Engineer: The target is a GatB/YqeY domain-containing protein from Erysipelotrichaceae, and the binder is a minibinder of 94 residues. Target sequence: MSFLDTLRKDKMEALKNKDTVKNGVCSLLISAIALKEKEGHAELSDDEAMSYVQKELKQTKEALSLTPADRMDLIEETKRKIEILEAYLPKQMSADELRAAILEILEEKQLERSNKSKGILIKETLARYPGKTDGKAVNQALAQLLK
Starting binder sequence: SELRRLERWLDRVFDRLLERVRNGDDDPDDLVDLFFKVARQYPNAEYARFIYEVGERHFDDFERRDGGGSRRRFERMLRRLRRDLRRRLRELEQ

A model of the two together, with the target as the first chain:
Amino acid sequence: MSFLDTLRKDKMEALKNKDTVKNGVCSLLISAIALKEKEGHAELSDDEAMSYVQKELKQTKEALSLTPADRMDLIEETKRKIEILEAYLPKQMSADELRAAILEILEEKQLERSNKSKGILIKETLARYPGKTDGKAVNQALAQLLK
Amino acid sequence: SELRRLERWLDRVFDRLLERVRNGDDDPDDLVDLFFKVARQYPNAEYARFIYEVGERHFDDFERRDGGGSRRRFERMLRRLRRDLRRRLRELEQ
Repeated sequence: MSFLDTLRKDKMEALKNKDTVKNGVCSLLISAIALKEKEGHAELSDDEAMSYVQKELKQTKEALSLTPADRMDLIEETKRKIEILEAYLPKQMSADELRAAILEILEEKQLERSNKSKGILIKETLARYPGKTDGKAVNQALAQLLK
Repeated sequence: SELRRLERWLDRVFDRLLERVRNGDDDPDDLVDLFFKVARQYPNAEYARFIYEVGERHFDDFERRDGGGSRRRFERMLRRLRRDLRRRLRELEQ
């Protein structure tokens, strides 16, 4: 069962359960992935389809940060969307796990523990843990390490 | 006032969009999507629709003229959109 098939199944289940927020998230993702497949005349791999979840998660988090404070209904709904999107992604690395991974890369590559190594460390960490972290989390972990 | 609050909110929105353009990490289409996603969130539906319609016009014109052009041209278009929204909001005050 492809990721797109999973989304279609989840959309139907959300509709039956009257979960309008989840139904909407699934519908959005299905539309984006299906359009890309039509344009490219090829099915997306699960990793390619998952990149649409990561993109939507990033955009939804940005939208949350910009939501007016007096719209508690939208704040709560947007937080629910974030939870739904995160559930489709691999388990995210904690700050402690990221720091441990970065220290391992530093030692393996014999890199200087300084801002000079920052770009290589971000690149390597993201390459080793696809879908399990993002640039913002890695940057925050690096800031802690390079204090 | 409502209009002053809207202007501050729009400033935050455009500051974020312009920051993302400068960082180079985003496809312009993703920034357009973010703009519309955020515009729907404004509490006053009339203002939300207004912001949406002005934005749509600018993004459509950009696509026609520049065909997905350079990051610098997209940034300039965003700055024009910001100025146009400010001008039109002042007209609504009067």
Which part of the target does the binder cover, and how far can we trust the picture?

Analyst: The structures are modelled, and every verdict on binding is a prediction drawn from a score of the modelled interface; nothing here is measured. The site is mostly helical and rich in charge. Target Lys55, Glu56, Lys58 and Glu62 lie close to greasy Ala63 and Leu66, and a loop adds Thr67, Pro68, Asp70 and Arg71. The binder meets it mainly with helices 1 and 2. On helix 1, Arg5 pairs with target Asp70, Trp9 rests on Pro68, and Arg16 and Arg20 both pair with Glu62, though Arg20 also sits near Lys58. Asp26, in the loop that follows, pairs with Lys58. On helix 2, Asp30 pairs with Lys55 and Lys37 with Glu56, while Leu34, Val38 and Gln41 cover the Ala63 area. Pro43 lies against Pro68 and Arg71.

Engineer: The first step is Asp30Asn + Lys37Arg, both on binder helix 2. One edit removes a charge, the other keeps it on a bulkier side chain. What happens?

Analyst: The pair is computed to be strongly unfavorable, so the parent sequence stays as it was. In the parent sequence, Asp30 forms a salt bridge with target Lys55 and its backbone hydrogen-bonds to Gln59. Lys37 pairs with Glu56 and lies against Gln59 and Ala63. The model of the variant is too uncertain to read new contacts from. Uncharged Asn cannot form the salt bridge to Lys55, which may be part of the cost, but the two edits are not separated.

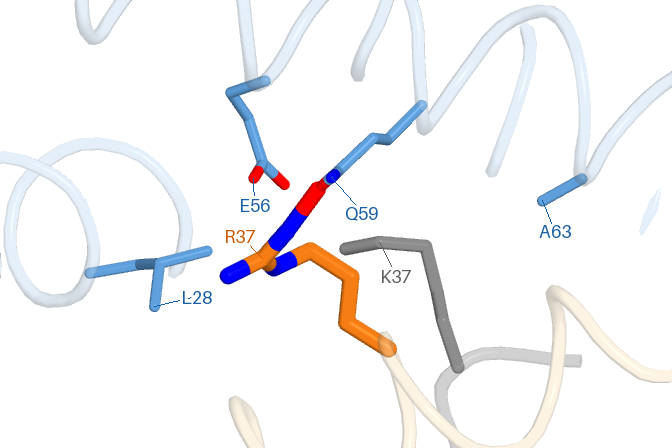
Close-up of Lys37Arg, with the old side chain in gray, the new one in orange and target residues Glu56, Gln59 and Ala63 among those in blue. Each close-up shows one of several predicted models, with close polar atoms joined by dashes; the text goes by what most predictions agree on, which may be fewer bonds.

Engineer: Next is Lys37Gln + Pro43Glu. Position 37 is on helix 2 and 43 is in the loop after it.

Analyst: This variant is predicted to bind more weakly than the parent sequence, which is kept. Lys37 loses the positive charge that pairs with target Glu56, and Pro43 no longer offers its compact, greasy surface to Pro68 and Arg71. Gln is polar but neutral, so the lost charge probably hurts. How much each edit contributes is unknown, and the new interface is not modelled reliably enough to show what replaces the old contacts.

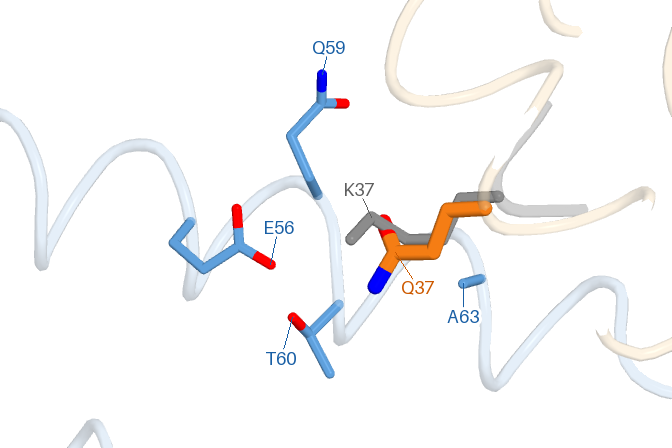
Close-up of Lys37Gln with target residues Glu56, Gln59, Thr60 and Ala63.

Engineer: The following step is Val38Tyr + Gln41Phe, which puts two aromatic rings on helix 2.

Analyst: It is computed to be far less favorable, and the parent sequence is unchanged. Val38 is a small greasy contact for target Ala63 and Leu66. Gln41 touches Ala63, Thr67 and Leu74 and hydrogen-bonds to Thr67. Two much larger side chains may be hard to fit in that space, though the variant's pose is too doubtful to confirm it, and the edits cannot be judged singly.

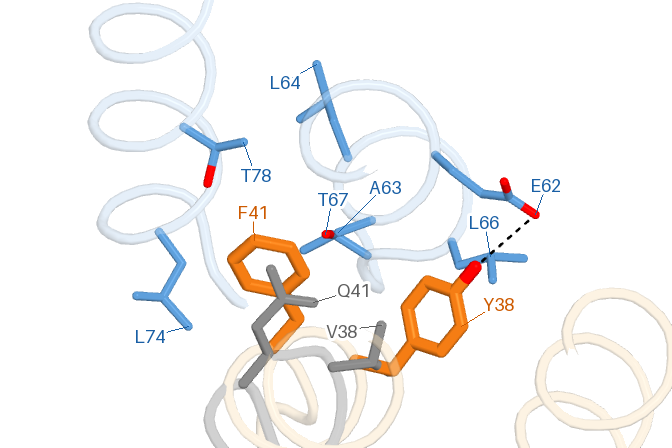
Close-up of Val38Tyr and Gln41Phe with target residues Ala63, Leu66, Thr67 and Leu74 among those drawn.

Engineer: Now Arg20Val + Asp25Glu. Position 20 is on helix 1, and 25 is in the loop that follows it.

Analyst: Together they are predicted to bind more tightly, a plain gain, and this variant becomes the parent sequence. Arg20 had a salt bridge with target Glu62 but also sat near the like charge of Lys58; Val20 only grazes Lys58. Asp25 had no steady contact, whereas the longer Glu25 reaches Gly135 and Lys136, although it also comes near the like charge of Glu62. Binder Asn23 now touches Asn139 too. Less positive charge near Lys58 and a negative charge near Lys136 probably help, but the shares are unresolved.

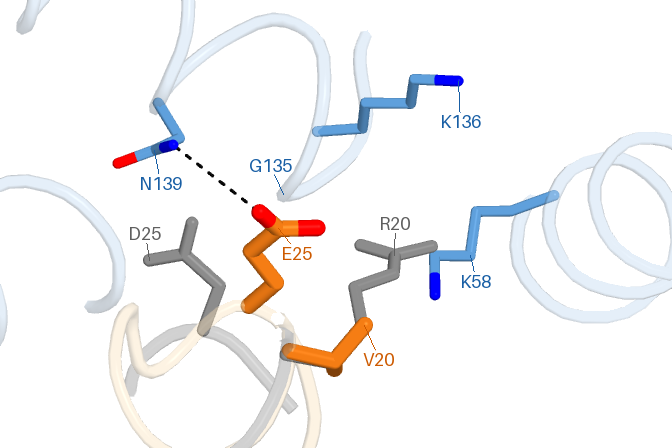
Close-up of Arg20Val and Asp25Glu, the old binder laid onto the new pose, with target residues Lys58, Gly135, Lys136 and Asn139.

Engineer: With Glu25 in place, the next step is Glu25Leu, which swaps the charge for a greasy side chain.

Analyst: It is computed to be much more unfavorable, so Glu25 stays in the parent sequence. Glu25 lies against target Gly135 and Lys136; Leu25 makes only slight contact with Asn139. Nearby, Asn23 lets go of Asn139 and Arg12 of Leu66. Arg5 regains its salt bridge with Asp70 and Val13 meets Leu66, yet the verdict is still poor. The likely reason is that Leu has no negative charge to offer Lys136.

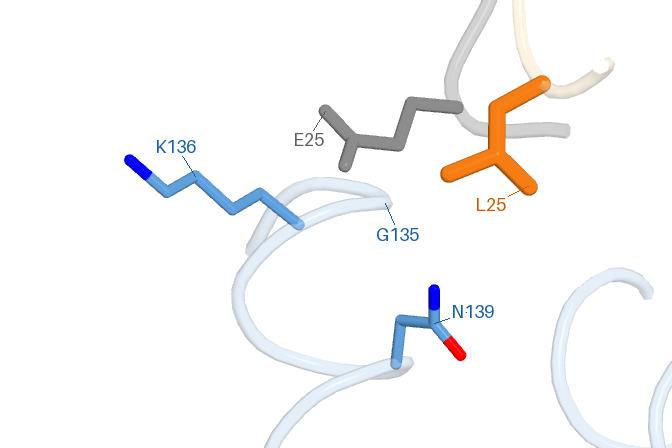
Close-up of Glu25Leu with target residues Gly135, Lys136 and Asn139.

Engineer: Then Asp33Arg, on helix 2, which reverses the charge.

Analyst: This edit is predicted to bind far more tightly, and it is carried into the parent sequence. The contacts do not explain why. Asp33 had a salt bridge with target Lys55, and Arg33 merely brushes Lys55 and Gln59. Lys37 also loses its contact with Gln59. The one listed gain is the salt bridge between Arg5 and Asp70, which comes and goes between models, so it is weak evidence for a cause.

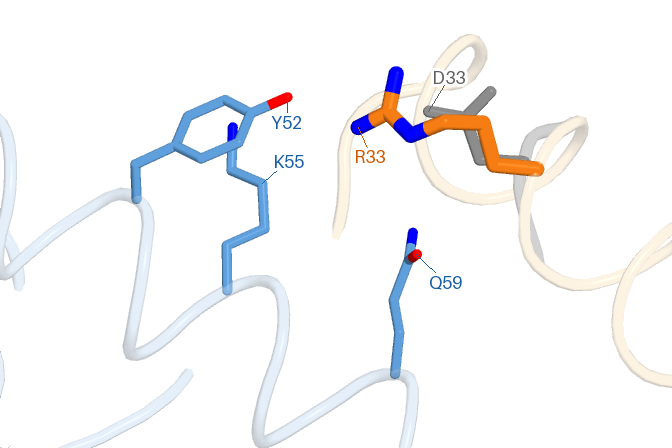
Close-up of Asp33Arg with target residues Tyr52, Lys55 and Gln59.

Engineer: The next step is Asn23Glu + Leu92Ala. Position 23 is near the end of helix 1 and 92 is on helix 4.

Analyst: The pair is computed to be far less favorable, leaving the parent sequence alone. Asn23 hydrogen-bonds to target Lys118 and rests against Asn139, while Glu23 holds no steady contact. Position 92 does not touch the target before or after. Lys37 recovers its contact with Gln59, without rescuing the result. The lost polar contacts at 23 are the visible change, but Leu92Ala might also matter through the binder's own fold.

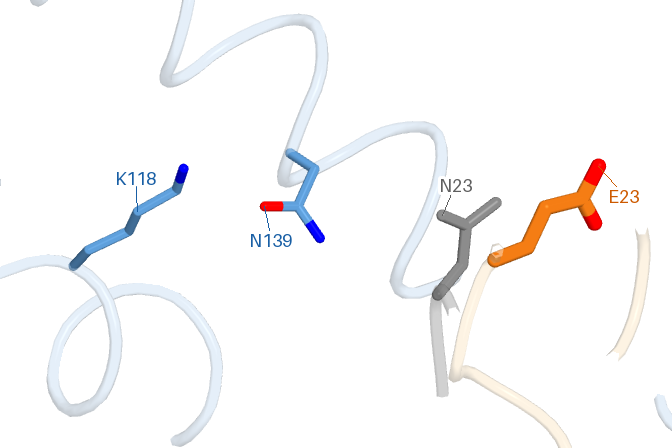
Close-up of Asn23Glu with target residues Lys118 and Asn139.

Engineer: Asn23Glu also comes with Gln41Met, on helix 2. How does that pair do?

Analyst: It is predicted to bind much more weakly, and the parent sequence holds. Glu23 just reaches target Lys58 and gives up both Lys118 and Asn139. Met41 keeps the contacts with Ala63, Thr67 and Leu74 and the backbone hydrogen bond to Arg71, but loses the hydrogen bond to Thr67, probably because its side chain is far less polar than that of Gln. Either edit could be responsible.

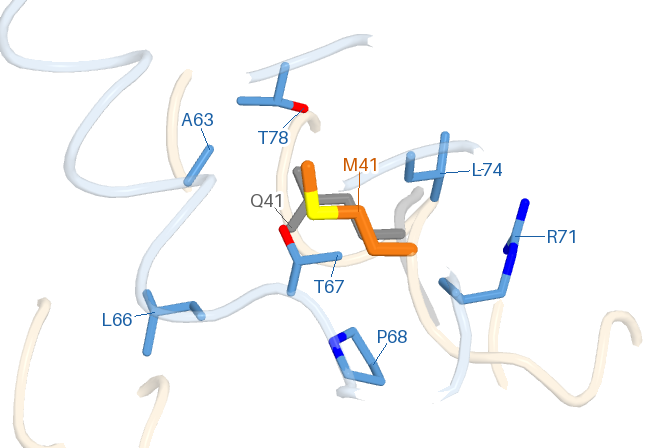
Close-up of Gln41Met with target residues Ala63, Thr67, Arg71 and Leu74 among those drawn.

Engineer: What about Arg16Val + Gln41Met? Position 16 is midway along helix 1.

Analyst: This is computed to be strongly unfavorable, so neither edit is kept. Arg16 pairs with target Glu62 and lies on Leu66, despite sitting near the like charges of Lys58 and Lys136. Val16 keeps only Leu66. Met41 again misses the Thr67 hydrogen bond and here leaves Ala63 as well. Asn23 also loses its hydrogen bond to Lys118. Val cannot replace the charge that pairs with Glu62, a probable cost, though the pair leaves its size open.

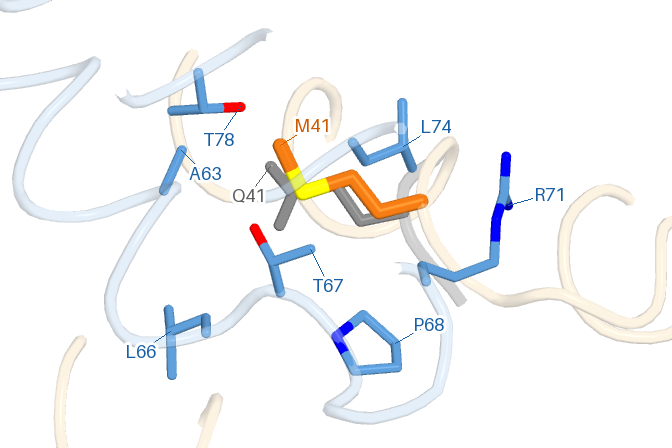
Close-up of Gln41Met, from the step with Arg16Val, with target residues Ala63, Leu66, Thr67 and Leu74 among those drawn.

Engineer: And Asp26Gly + Gln41Met, with position 26 in the loop after helix 1?

Analyst: The variant is predicted to bind far more weakly than the parent sequence, which remains in place. Asp26 has a salt bridge with target Lys58, and Gly26, having no side chain to offer, makes no steady contact. Met41 still covers Ala63, Thr67 and Leu74 but loses both the Thr67 hydrogen bond and the backbone one to Arg71. Losing the acid opposite Lys58 is a likely contributor, not a proven one.

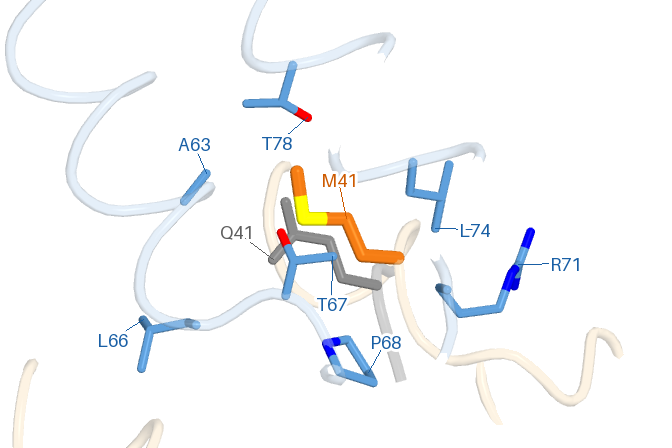
Close-up of Gln41Met, from the step with Asp26Gly, with target residues Ala63, Thr67, Arg71 and Leu74 among those drawn.

Engineer: Next, Asn23Glu on its own.

Analyst: Alone, it is computed to be much more unfavorable, and Asn23 is retained. This isolates the edit: no partner is needed for a large predicted loss. The contacts with target Lys118 and Asn139 vanish and Glu23 finds nothing steady in return. A negative charge might seem suited to Lys118, but the model shows no such pairing. Losing Asn's polar contacts is the likeliest reason.

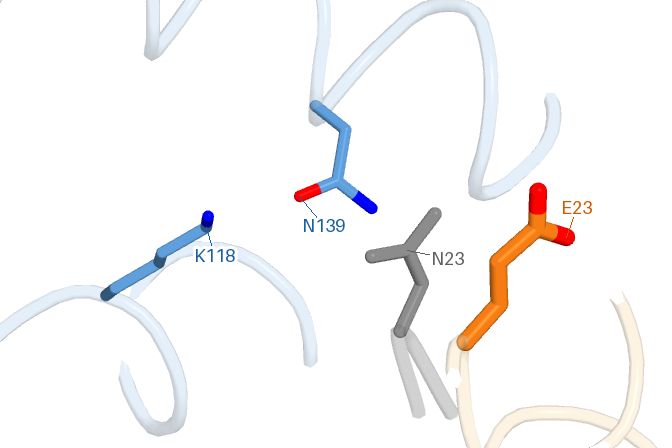
Close-up of Asn23Glu as a single edit, with target residues Lys118 and Asn139.

Engineer: Then Val13Ile + Glu25Gln, one on helix 1 and one in the loop.

Analyst: The two are predicted to bind far more weakly together, so the parent sequence carries on unchanged. Position 13 grazes target Leu66 with either side chain. Glu25 now has a salt bridge with Lys58 and touches Gly135 and Lys136; Gln25 has only slight contact with Asn139. Asn23 loses Lys118 and Asn139 as well. Gln is close to Glu in size but neutral, so the missing charge is the probable problem, with Val13Ile not excluded.

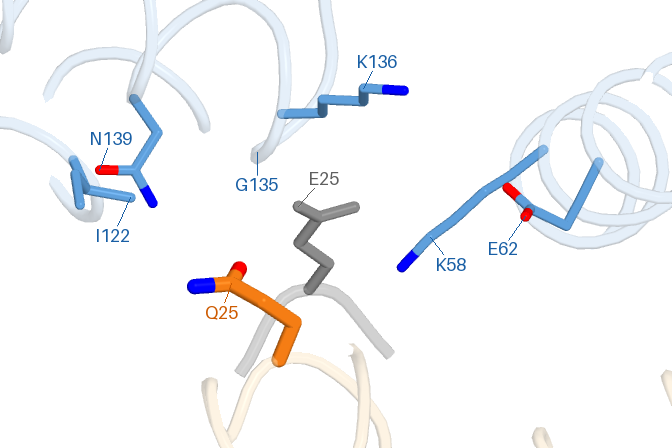
Close-up of Glu25Gln with target residues Lys58, Gly135, Lys136 and Asn139 among those drawn.

Engineer: Arg16Val by itself?

Analyst: As a single edit it is computed to be strongly unfavorable, and Arg16 stays. Val16 still rests on target Leu66, and Val13 now joins it there, but the salt bridge with Glu62 is gone and Asn23 loses Lys118 and Asn139. Greasy contact evidently does not make up for the lost charge, at least in these predictions.

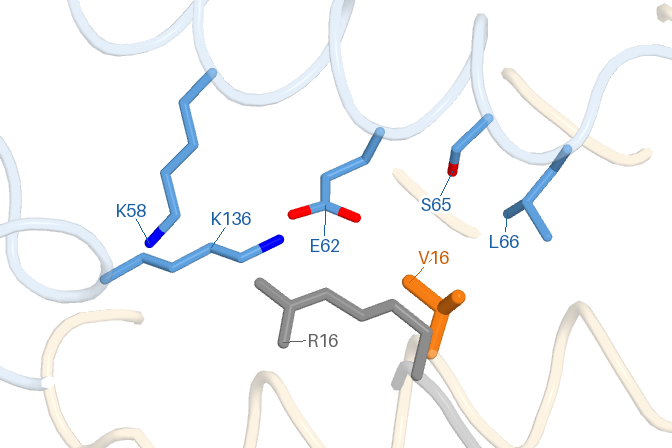
Close-up of Arg16Val with target residues Lys58, Glu62, Ser65, Leu66 and Lys136.

Engineer: Now Tyr47Arg, on helix 3.

Analyst: It is predicted to bind much more weakly, so the parent sequence keeps Tyr47. Neither side chain touches the target, and Glu25 even gains contact with target Asn139, including a hydrogen bond. The contacts therefore give no explanation. An effect on the binder's own packing is possible, but nothing here shows it.

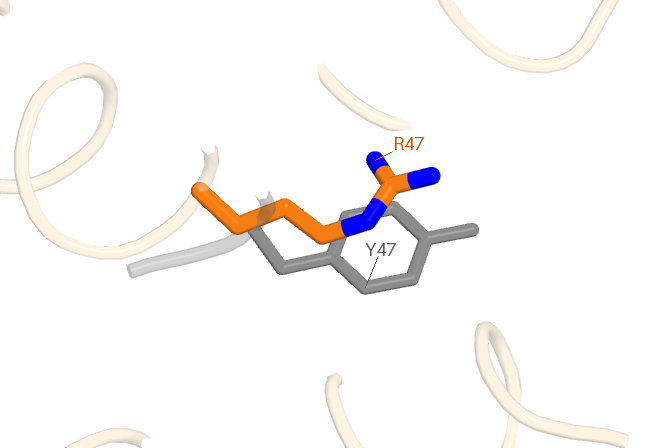
Close-up of Tyr47Arg, where no target residue is close enough to be drawn.

Engineer: And Glu25Gln + Leu34Ser, in the loop and on helix 2?

Analyst: The combination is computed to be far less favorable, and the parent sequence stands. Glu25 loses its charge again, and Leu34, which covers target Glu62 and Ala63, becomes small and polar. Both changes plausibly hurt, but the variant's interface is too poorly defined to compare contacts or divide the blame.

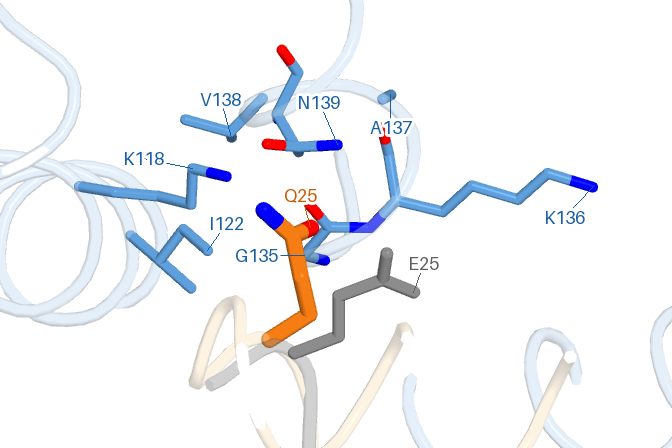
Close-up of Glu25Gln, the variant laid onto the earlier design's pose, with target residues Lys118, Gly135, Lys136 and Asn139 among those drawn.

Engineer: Which design is best overall?

Analyst: The starting design with Arg20Val + Asp25Glu + Asp33Arg. It is predicted to bind far more tightly than the start, and its modelled interface is well defined. Final binder sequence: SELRRLERWLDRVFDRLLEVVRNGEDDPDDLVRLFFKVARQYPNAEYARFIYEVGERHFDDFERRDGGGSRRRFERMLRRLRRDLRRRLRELEQ

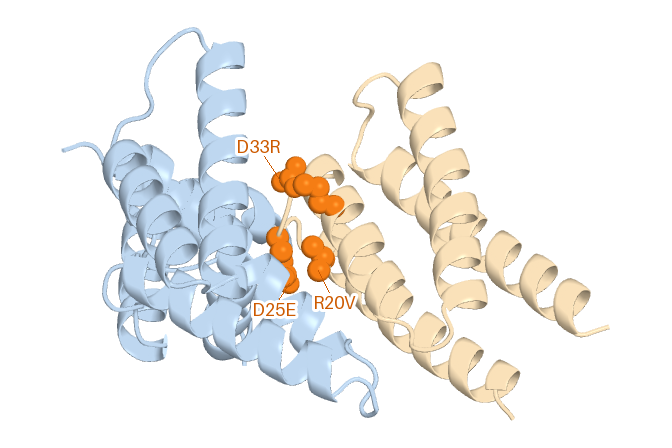
The whole final complex, with the target in pale blue, the binder in pale orange and the side chains that differ from the start as orange spheres.

Engineer: What should a designer take from this about the target?

Analyst: The predictions favor matching its charges one by one. Glu at 25 suits the region of target Lys58 and Lys136: Leu alone is computed to be much worse, and Gln does badly in both pairs. Arg at 16, opposite Glu62, is supported by a single edit, as is Asn at 23, beside Lys118 and Asn139, where Glu fails with or without a partner.

The evidence is softer where edits came only in pairs. It leans toward an acid at 26 for Lys58 and at 30 for Lys55, Lys at 37 for Glu56, compact greasy side chains at 34 and 38 over Ala63, Gln at 41 near Thr67, and Pro at 43. Trp9 and Arg5 make sensible contacts but are untested.

What the predictions advise against is neutral or greasy replacements at 16 and 25, and Glu at 23. Contacts are not the whole story, though: Arg33 is favored despite giving up a salt bridge, and Tyr47 seems to matter without touching the target.